Engineer: A tyrosine on one of the target's helices marks the site for this nanobody. The target is a cytosolic fatty-acid binding protein domain from Pomacea canaliculata.

Target sequence: MESLLGKWQVINSESEGLDEYFRKNDTPAEDRYALTSTQWTQSFLKDGDQWVSETAYGEIKDTLKFKLGQEVTHTTLRGKSLVGTFNIKDNKLVGSGTEDGIPFSSCDYVADGKLRAAFTLNGATAKFLLRKV

Starting nanobody: EVQLLESGGGLVQPGGSLRLSCAASGRTVSSLKMAWFRQAPGKERELVSEIKRSGSTKYADSVKGRFTISRDNSKNTLYLQMNSLKPEDTAVYYCNAIDNDGDYYGYYWGQGTLVTVSS

Modelled complex:
Amino acid sequence: MESLLGKWQVINSESEGLDEYFRKNDTPAEDRYALTSTQWTQSFLKDGDQWVSETAYGEIKDTLKFKLGQEVTHTTLRGKSLVGTFNIKDNKLVGSGTEDGIPFSSCDYVADGKLRAAFTLNGATAKFLLRKV
Amino acid sequence: EVQLLESGGGLVQPGGSLRLSCAASGRTVSSLKMAWFRQAPGKERELVSEIKRSGSTKYADSVKGRFTISRDNSKNTLYLQMNSLKPEDTAVYYCNAIDNDGDYYGYYWGQGTLVTVSS
């Protein structure tokens, strides 16, 4: 899983499922614009057994710290309460839990030198492909 | 780094016109993807209009035919010409810029300018 570590930048043309995801989740307009229009980044860092995951849109950052197998509570940039657990399964970082009581799941892994990220909320999945930077 | 400063907001009667300005610094407006957003009281921020580096424009359905986005490279300024204003156009208007040039990227907002459309 050391392959996940580092900073990754979205390849916007490879994003999938965003229209349905935004519609089903009533995603705010400025978030839709940021996710489709910026070269946002995802980074992973380990400090001992603690993981640090950070999504950044220019100067705006959302930082999540967790330990594998241990439930974490995180307040998102929009003030939503994410409660979830992250684990390694088959060399993939998988997460599950709720966001304001709505079930989510996530899956992040490296294949062919690129990060493949998926986030499912309210039955809709957004998929991203990211290059290492 | 890009800095954005909006101006031109104010009080206007229904049917009136205003022109909003967004003065940019740090990068030329022609090298940026720029947009106007607005936020009415109690509502979330919404996209009003955008202009791509190419000059291609897009408008929200609610403002088509009434609003025109443009830029002036000599003054390094983005504009929003607002005609036939309605009470529902009352909002704080925000300038946005995205800089995706090469390996550098930026995502910038101005502080906003208030537009009030009222009798």
């Amino acid at each position: 899983m050391e392959s996940l570590l580092g900073k990754w930048q979205v390849i916007n043309s490879e994003s999938e499922g965003l229209d349905e995801y935004f519609r089903k989740n009533d995603t705010p307009a400025e978030d839709r614009y940021a996710l489709t229009s910026t070269q946002w980044t995802q980074s992973f860092l380990k400090d001992g057994d603690q993981w640090v995951s950070e999504t950044a849109y220019g100067e705006i950052k959302d930082t999540l710290k967790f330990k594998l197998g241990q439930e974490v509570t995180h307040t998102t940039l929009r003030g939503k309460s994410l409660v979830g657990t992250f684990n390694i399964k088959d060399n993939k970082l998988v997460g599950s839990g709720t966001e304001d009581g709505i079930p989510f799941s996530s899956c992040d892994y490296v294949a062919d030198g690129k990060l493949r990220a998926a986030f499912t909320l309210n039955g809709a999945t957004a998929k991203f492909l990211l290059r290492k930077v | 780094e890009v800095q954005l400063l909006e101006s031109g907001g104010g009080l206007v009667q229904p049917g009136g016109s205003l022109r909003l300005s967004c003065a940019a610094s740090g990068r030329t407006v022609s090298s940026l993807k720029m947009a106007w957003f607005r936020q009415a009281p109690g509502k979330e921020r919404e996209l009003v209009s955008e202009i791509k580096r190419s000059g291609s424009t897009k408008y929200a359905d609610s403002v088509k035919g009434r609003f025109t986005i443009s830029r002036d490279n000599s003054k390094n300024t983005l504009y929003l010409q607002m005609n036939s204003l309605k009470p529902e156009d009352t909002a704080v208007y925000y300038c946005n810029a995205i800089d995706n040039d090469g390996d550098y990227y930026g995502y910038y907002w101005g502080q906003g300018t208030l537009v009030t459309v009222s009798s």

Numbering runs sequentially along each chain, with no antibody scheme. How do the two meet?

Analyst: Every structure and outcome here is computed, with nothing measured at the bench. That tyrosine, target Y33, hydrogen bonds to binder E50 in CDR2 and lies against framework F37. In the binder's CDR3, I98 covers target Y33, S37 and T38, N100 bonds to the backbone of target S37, and Y105 and Y107 both reach target Y57. Framework R45 and W109 rest on target E30.

Engineer: What comes of I to L at position 98 with Y to K at position 104, both in CDR3?

Analyst: The variant ranks lower, so the start remains the working design. Binder I98 sat against target Y33, S37 and T38, while Y104 only grazed target Q39. The variant has no reliable placement, and neither substitution can be blamed separately.

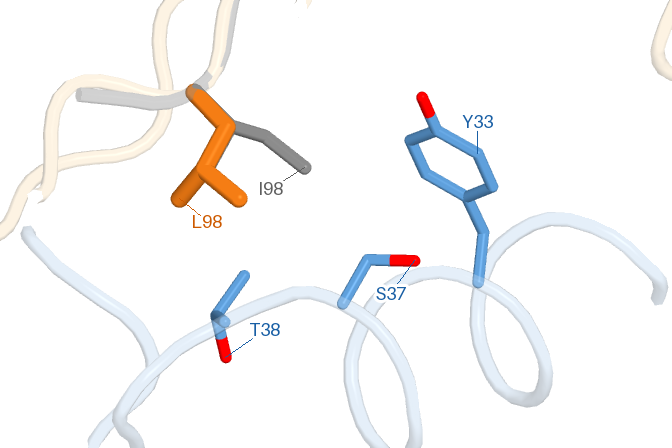
I to L at position 98 is overlaid on the earlier pose, with the old side chain gray, the new one orange, and target Y33, S37 and T38 blue. The close-ups each come from a single predicted structure, whose polar contacts are dashed; a bond that most other predictions lack is treated as absent in the text.

Engineer: And Y to M at position 107?

Analyst: It is predicted to bind worse and is dropped. The binder's ring lay across target A34, T38, Y57 and I60. A narrower methionine may cover less of that surface, though its contacts are uncertain.

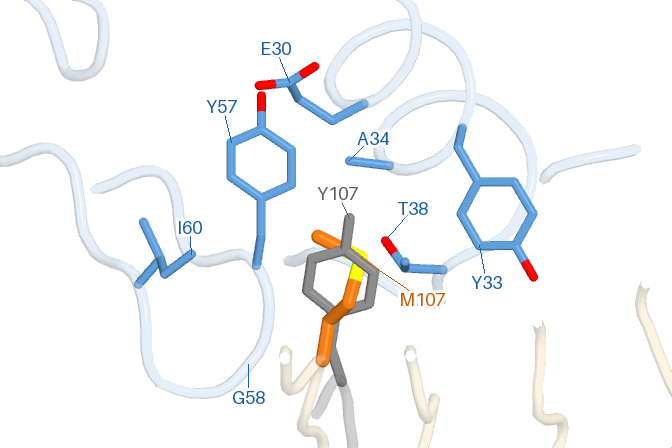
Y to M at position 107 is shown near target A34, T38, Y57 and I60.

Engineer: Suppose Y to M at position 107 comes with K to Q at position 33, in CDR1.

Analyst: That pair ranks higher and becomes the working design. Binder K33 only brushed target Y33 and S37, whereas Q33 hydrogen bonds to that tyrosine. M107 keeps target A34 and T38 but gives up Y57 and I60. Elsewhere, binder A35 gains contact with target Y33, and binder Y105 stops packing against target G58. Since methionine alone ranked lower, glutamine makes the difference here, plausibly through its amide's new bond.

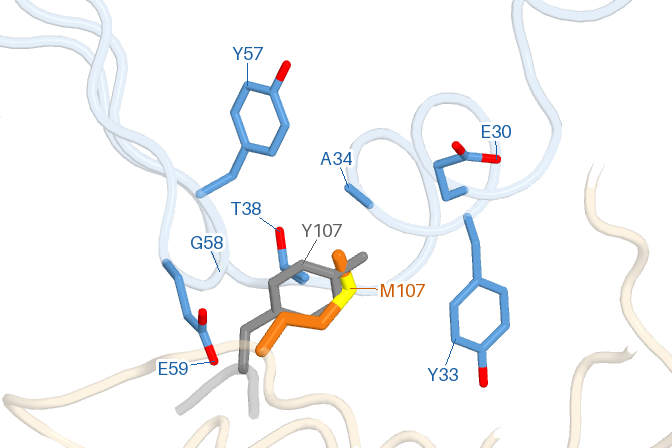
Y to M at position 107 appears among target Y33, A34, T38 and Y57.

Engineer: What about Y to I at position 108?

Analyst: It ranks far lower. Binder Y108, in CDR3, had no lasting contact with the target, and the variant cannot be placed with confidence, so contacts don't explain the loss.

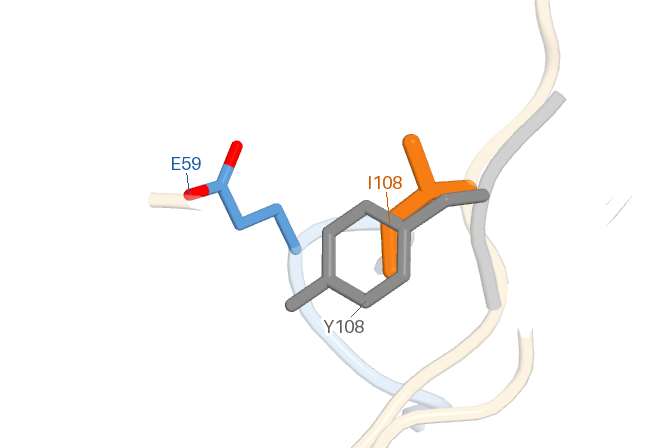
Y to I at position 108 is drawn with target E59.

Engineer: How does G to S at position 106 fare?

Analyst: Predicted binding is far worse. Binder G106 only skimmed target G58, and the serine variant's position is uncertain. Glycine permits backbone angles that other residues resist, so CDR3 may need that freedom here.

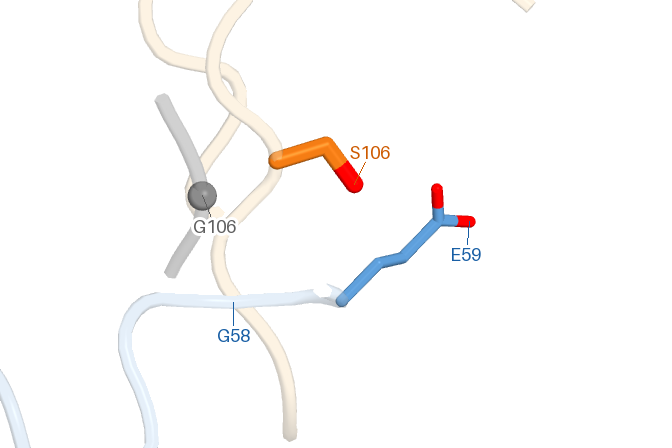
G to S at position 106 is shown beside target G58 and E59.

Engineer: And its neighbor, Y to A at position 105?

Analyst: This variant is predicted to bind better, and alanine is carried forward. In the working design, the binder's tyrosine leaned on target Q39 and T41. A105 instead makes a backbone-to-backbone hydrogen bond with target G58. Removing the ring may let the main chain settle closer to that target loop.

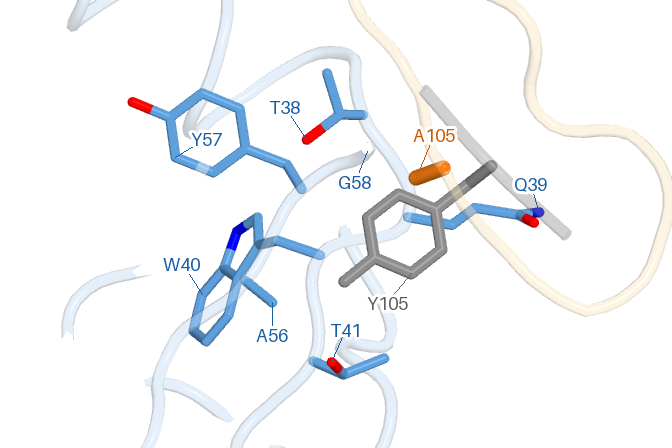
Y to A at position 105 appears with target Q39, T41, Y57 and G58.

Engineer: What happens with N to L at position 100 and A to V at position 105?

Analyst: They rank far lower. Binder N100 bonded to the backbones of target S37 and Q39, and A105 to that of target G58. No dependable pose emerges. Leucine's side chain cannot hydrogen bond and branched valine may crowd the loop, so either could be responsible.

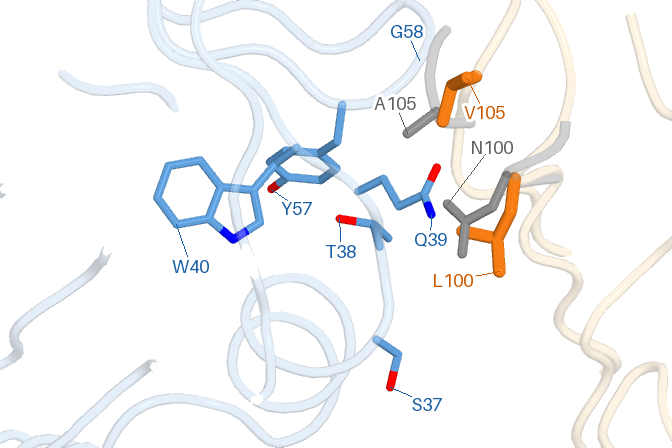
N to L at position 100 and A to V at position 105 are overlaid on the earlier pose near target S37, Q39 and G58.

Engineer: Take T to S at position 28, in CDR1, with E to D at position 50.

Analyst: The variant ranks higher, and both substitutions join the working design. Binder position 28 has no persistent target contact before or after. D50 keeps the hydrogen bond that E50 made to target Y33 and now also packs against it. The shorter acid may fit the tyrosine more snugly, though its effect isn't separated from the serine's.

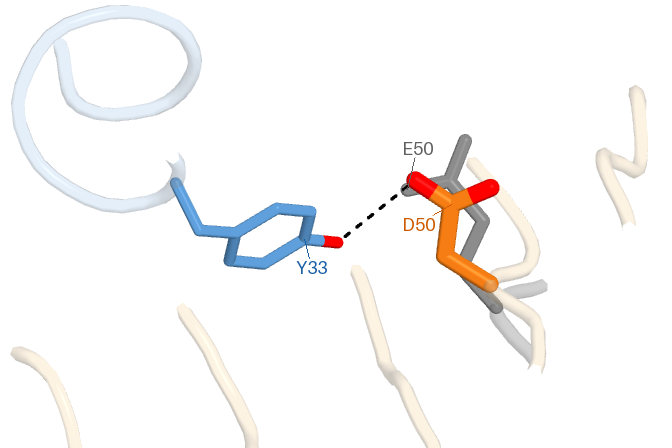
E to D at position 50 is shown beside target Y33.

Engineer: How about D to W at position 50 with N to S at position 100?

Analyst: That is predicted to bind far worse. Binder D50 bonded to target Y33, and N100 to the main chain of target S37 and Q39. The new contacts are unresolved, but tryptophan may be too bulky, and serine too short to bridge that loop.

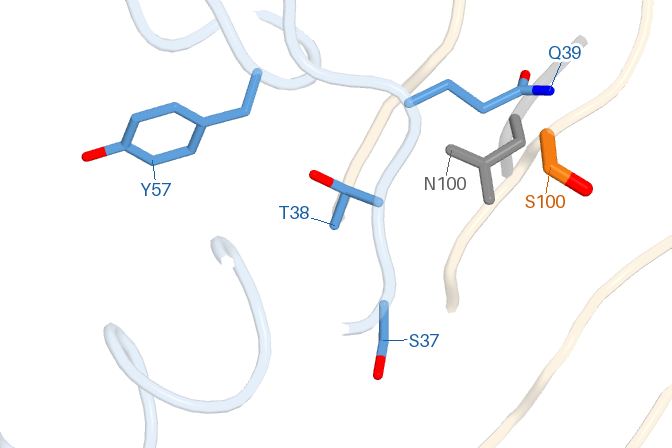
N to S at position 100 is drawn with target S37, T38 and Q39.

Engineer: And D to I at position 50 with I to F at position 98?

Analyst: This pair ranks far lower, with no trustworthy placement. Both original binder residues touched target Y33, with I98 also against S37 and T38. Isoleucine cannot replace the aspartate's hydrogen bond, and phenylalanine may overfill the space beside the helix.

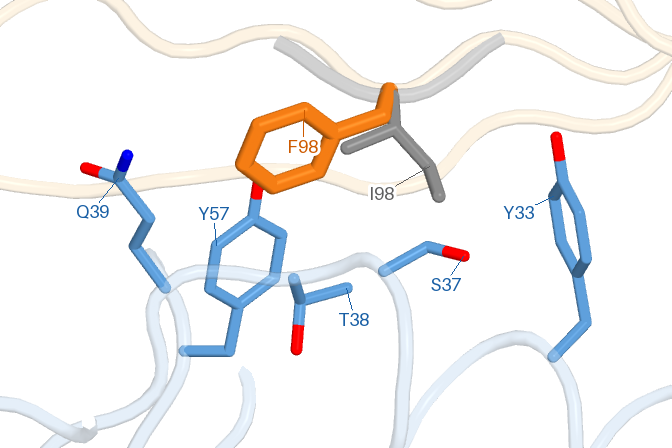
I to F at position 98 is overlaid on the earlier pose by target Y33, S37 and T38.

Engineer: What do A to M at position 35, in CDR1, and M to V at position 107 do?

Analyst: They make predicted binding far worse. Binder A35 lay against target Y33, and M107 against target A34. Without a reliable pose, I can only infer that methionine crowds the tyrosine or that the shorter valine fits the helix poorly.

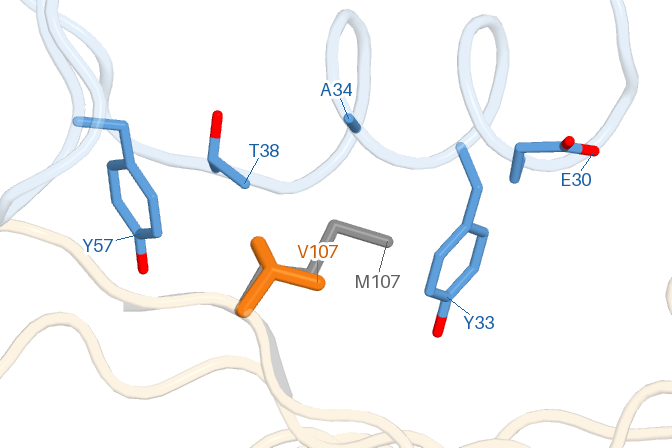
M to V at position 107 is overlaid on the earlier pose near target Y33, A34 and T38.

Engineer: Consider D to N at position 50 with M to R at position 107.

Analyst: The variant ranks far lower, and its contacts are uncertain. Asparagine keeps the aspartate's size but loses the charge, which may weaken the bond to target Y33. Arginine brings a charge where methionine met nonpolar target A34. Either could matter.

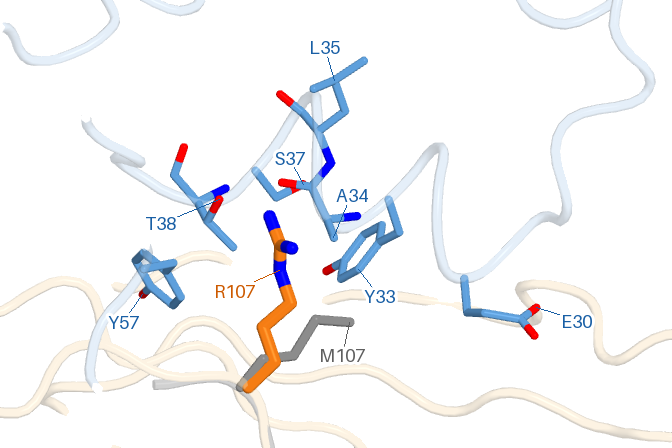
M to R at position 107 is overlaid on the earlier pose among target E30, A34 and Y57.

Engineer: What about G to A at position 106 with M to L at position 107?

Analyst: It is predicted to bind far worse. Binder L107 keeps the methionine's contact with target A34 and adds Y57, while position 106 trades a faint touch on target Y57 for one on G58. Those contacts don't account for the drop, though a need for glycine would fit the earlier serine result.

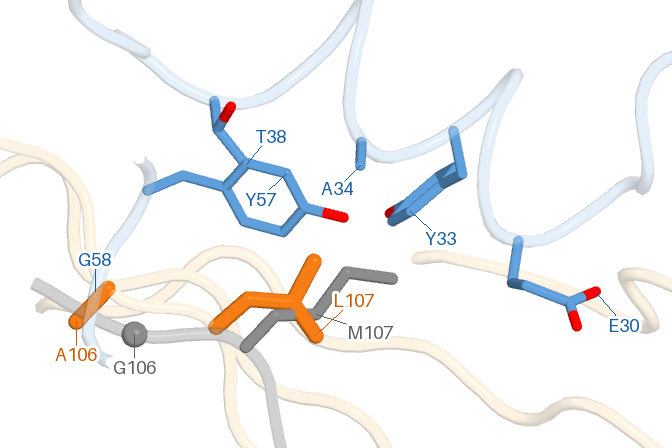
G to A at position 106 and M to L at position 107 appear with target A34, Y57 and G58.

Engineer: And A to I at position 35 with G to D at position 106?

Analyst: That combination ranks far lower and yields no convincing pose. Binder A35 sat against target Y33, and G106 grazed target Y57. Both sites gain bulk, so crowding at the tyrosine and strain in CDR3 are each possible.

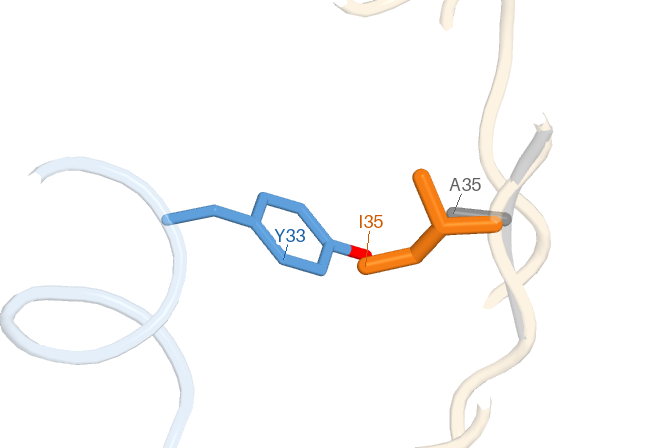
A to I at position 35 is overlaid on the earlier pose beside target Y33.

Engineer: How do D to W at position 99 and A to L at position 105 fare?

Analyst: Together they are predicted to bind far worse. Binder D99 made no stable target contact, while A105 by now rests on target Y57. The new arrangement is unclear. Leucine may not fit where alanine does, or tryptophan may reshape CDR3.

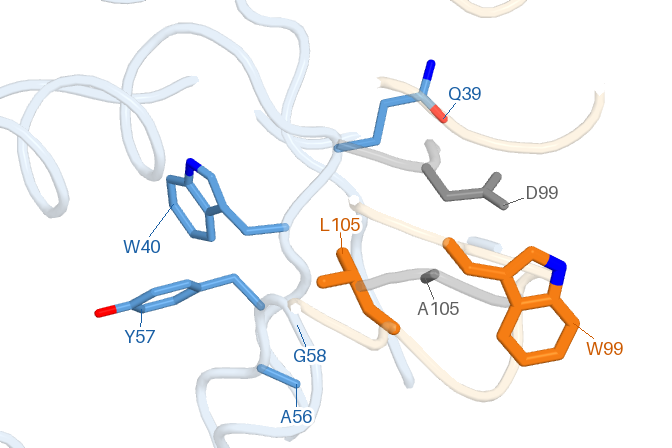
D to W at position 99 and A to L at position 105 are drawn with target Q39, Y57 and G58.

Engineer: Suppose we take N to M at position 96 with G to V at position 106.

Analyst: The variant ranks far lower and can't be positioned reliably. Binder N96 scarcely reached target Y33, and G106 scarcely reached target Y57, so lost contacts explain little. A change in CDR3's shape is plausible.

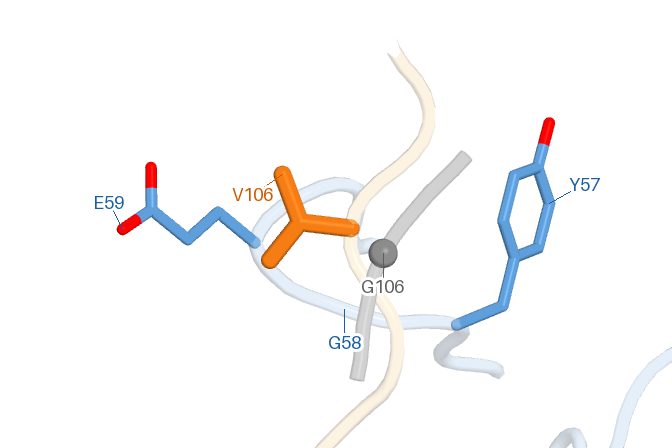
G to V at position 106 is shown near target Y57, G58 and E59.

Engineer: What follows from I to L at position 98 with A to Q at position 105?

Analyst: Predicted binding is far worse, with no clear pose. Binder I98 fitted against target Y33, S37 and T38, and A105 against target Y57. Leucine branches differently from isoleucine, and glutamine is longer and more polar than alanine, so either fit could suffer.

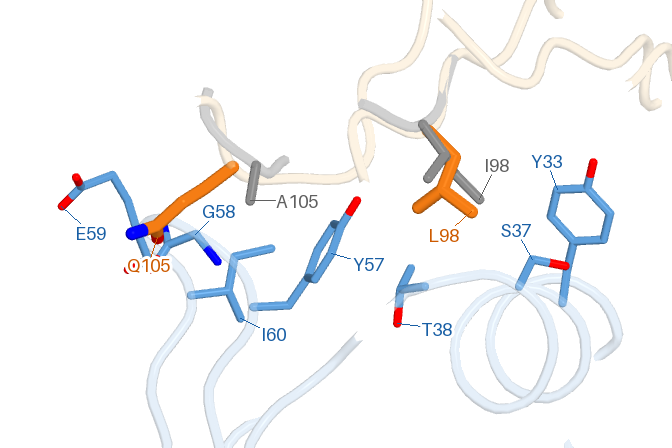
I to L at position 98 and A to Q at position 105 are overlaid on the earlier pose near target Y33, T38 and Y57.

Engineer: And I to R at position 98 with N to H at position 100?

Analyst: These rank far lower, and the new contacts are unknown. Arginine would put a charge where isoleucine covered target Y33, S37 and T38. Histidine can hydrogen bond, but its ring may miss the backbone atoms of target S37 and Q39 that asparagine reached.

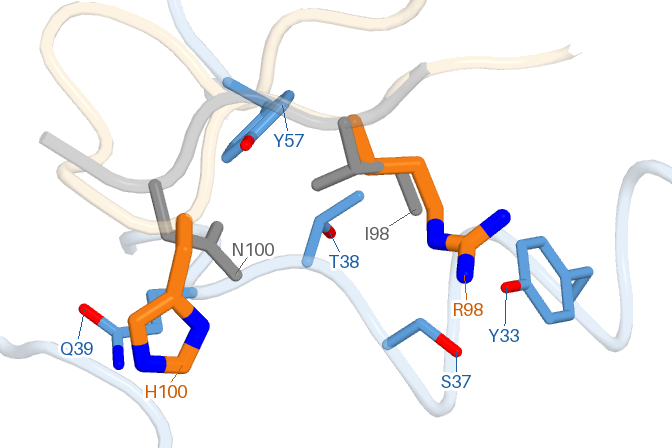
I to R at position 98 and N to H at position 100 are overlaid on the earlier pose by target Y33, S37 and Q39.

Engineer: Which design comes out best overall?

Analyst: The working design carrying S28, Q33, D50, A105 and M107. It ranks far higher than the start, and its predicted interface is moderately confident.

Final sequence: EVQLLESGGGLVQPGGSLRLSCAASGRSVSSLQMAWFRQAPGKERELVSDIKRSGSTKYADSVKGRFTISRDNSKNTLYLQMNSLKPEDTAVYYCNAIDNDGDYAGMYWGQGTLVTVSS

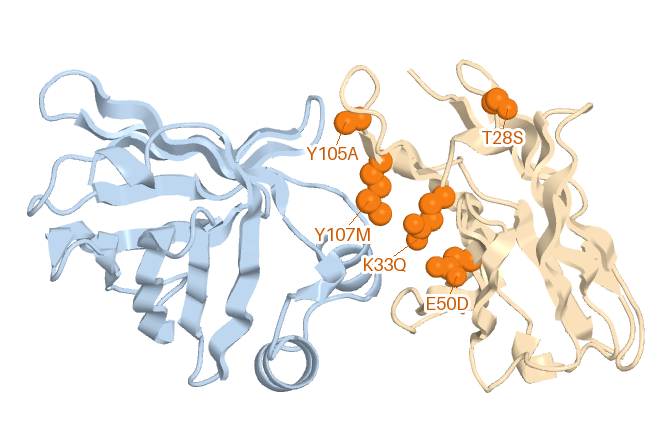
The whole final complex shows the target in pale blue and the binder in pale orange, with side chains that differ from the start as orange spheres.

Engineer: So what does this target want from a binder?

Analyst: The predictions favor a close-fitting pocket around target Y33. Binder Q33 and D50 supply hydrogen bonds from an amide and a short acid, while A35, F37, L47 and I98 supply nonpolar walls. Along the target helix, binder F37 also meets A29, W109 meets E30 and M107 meets A34, though that methionine ranks higher only alongside Q33.

In CDR3, they favor isoleucine at 98 against target S37 and T38, asparagine at 100 to bond with the backbones of target S37 and Q39, and a small alanine at 105 against target Y57. Binder G106 and Y108 are worth keeping despite little or no contact, since a lone substitution at either ranks far lower.

The predictions disfavor added bulk at binder positions 35 and 105, loss of the acid at 50, and replacement of I98 or N100. Those warnings rest mostly on paired substitutions, so each position's share remains uncertain.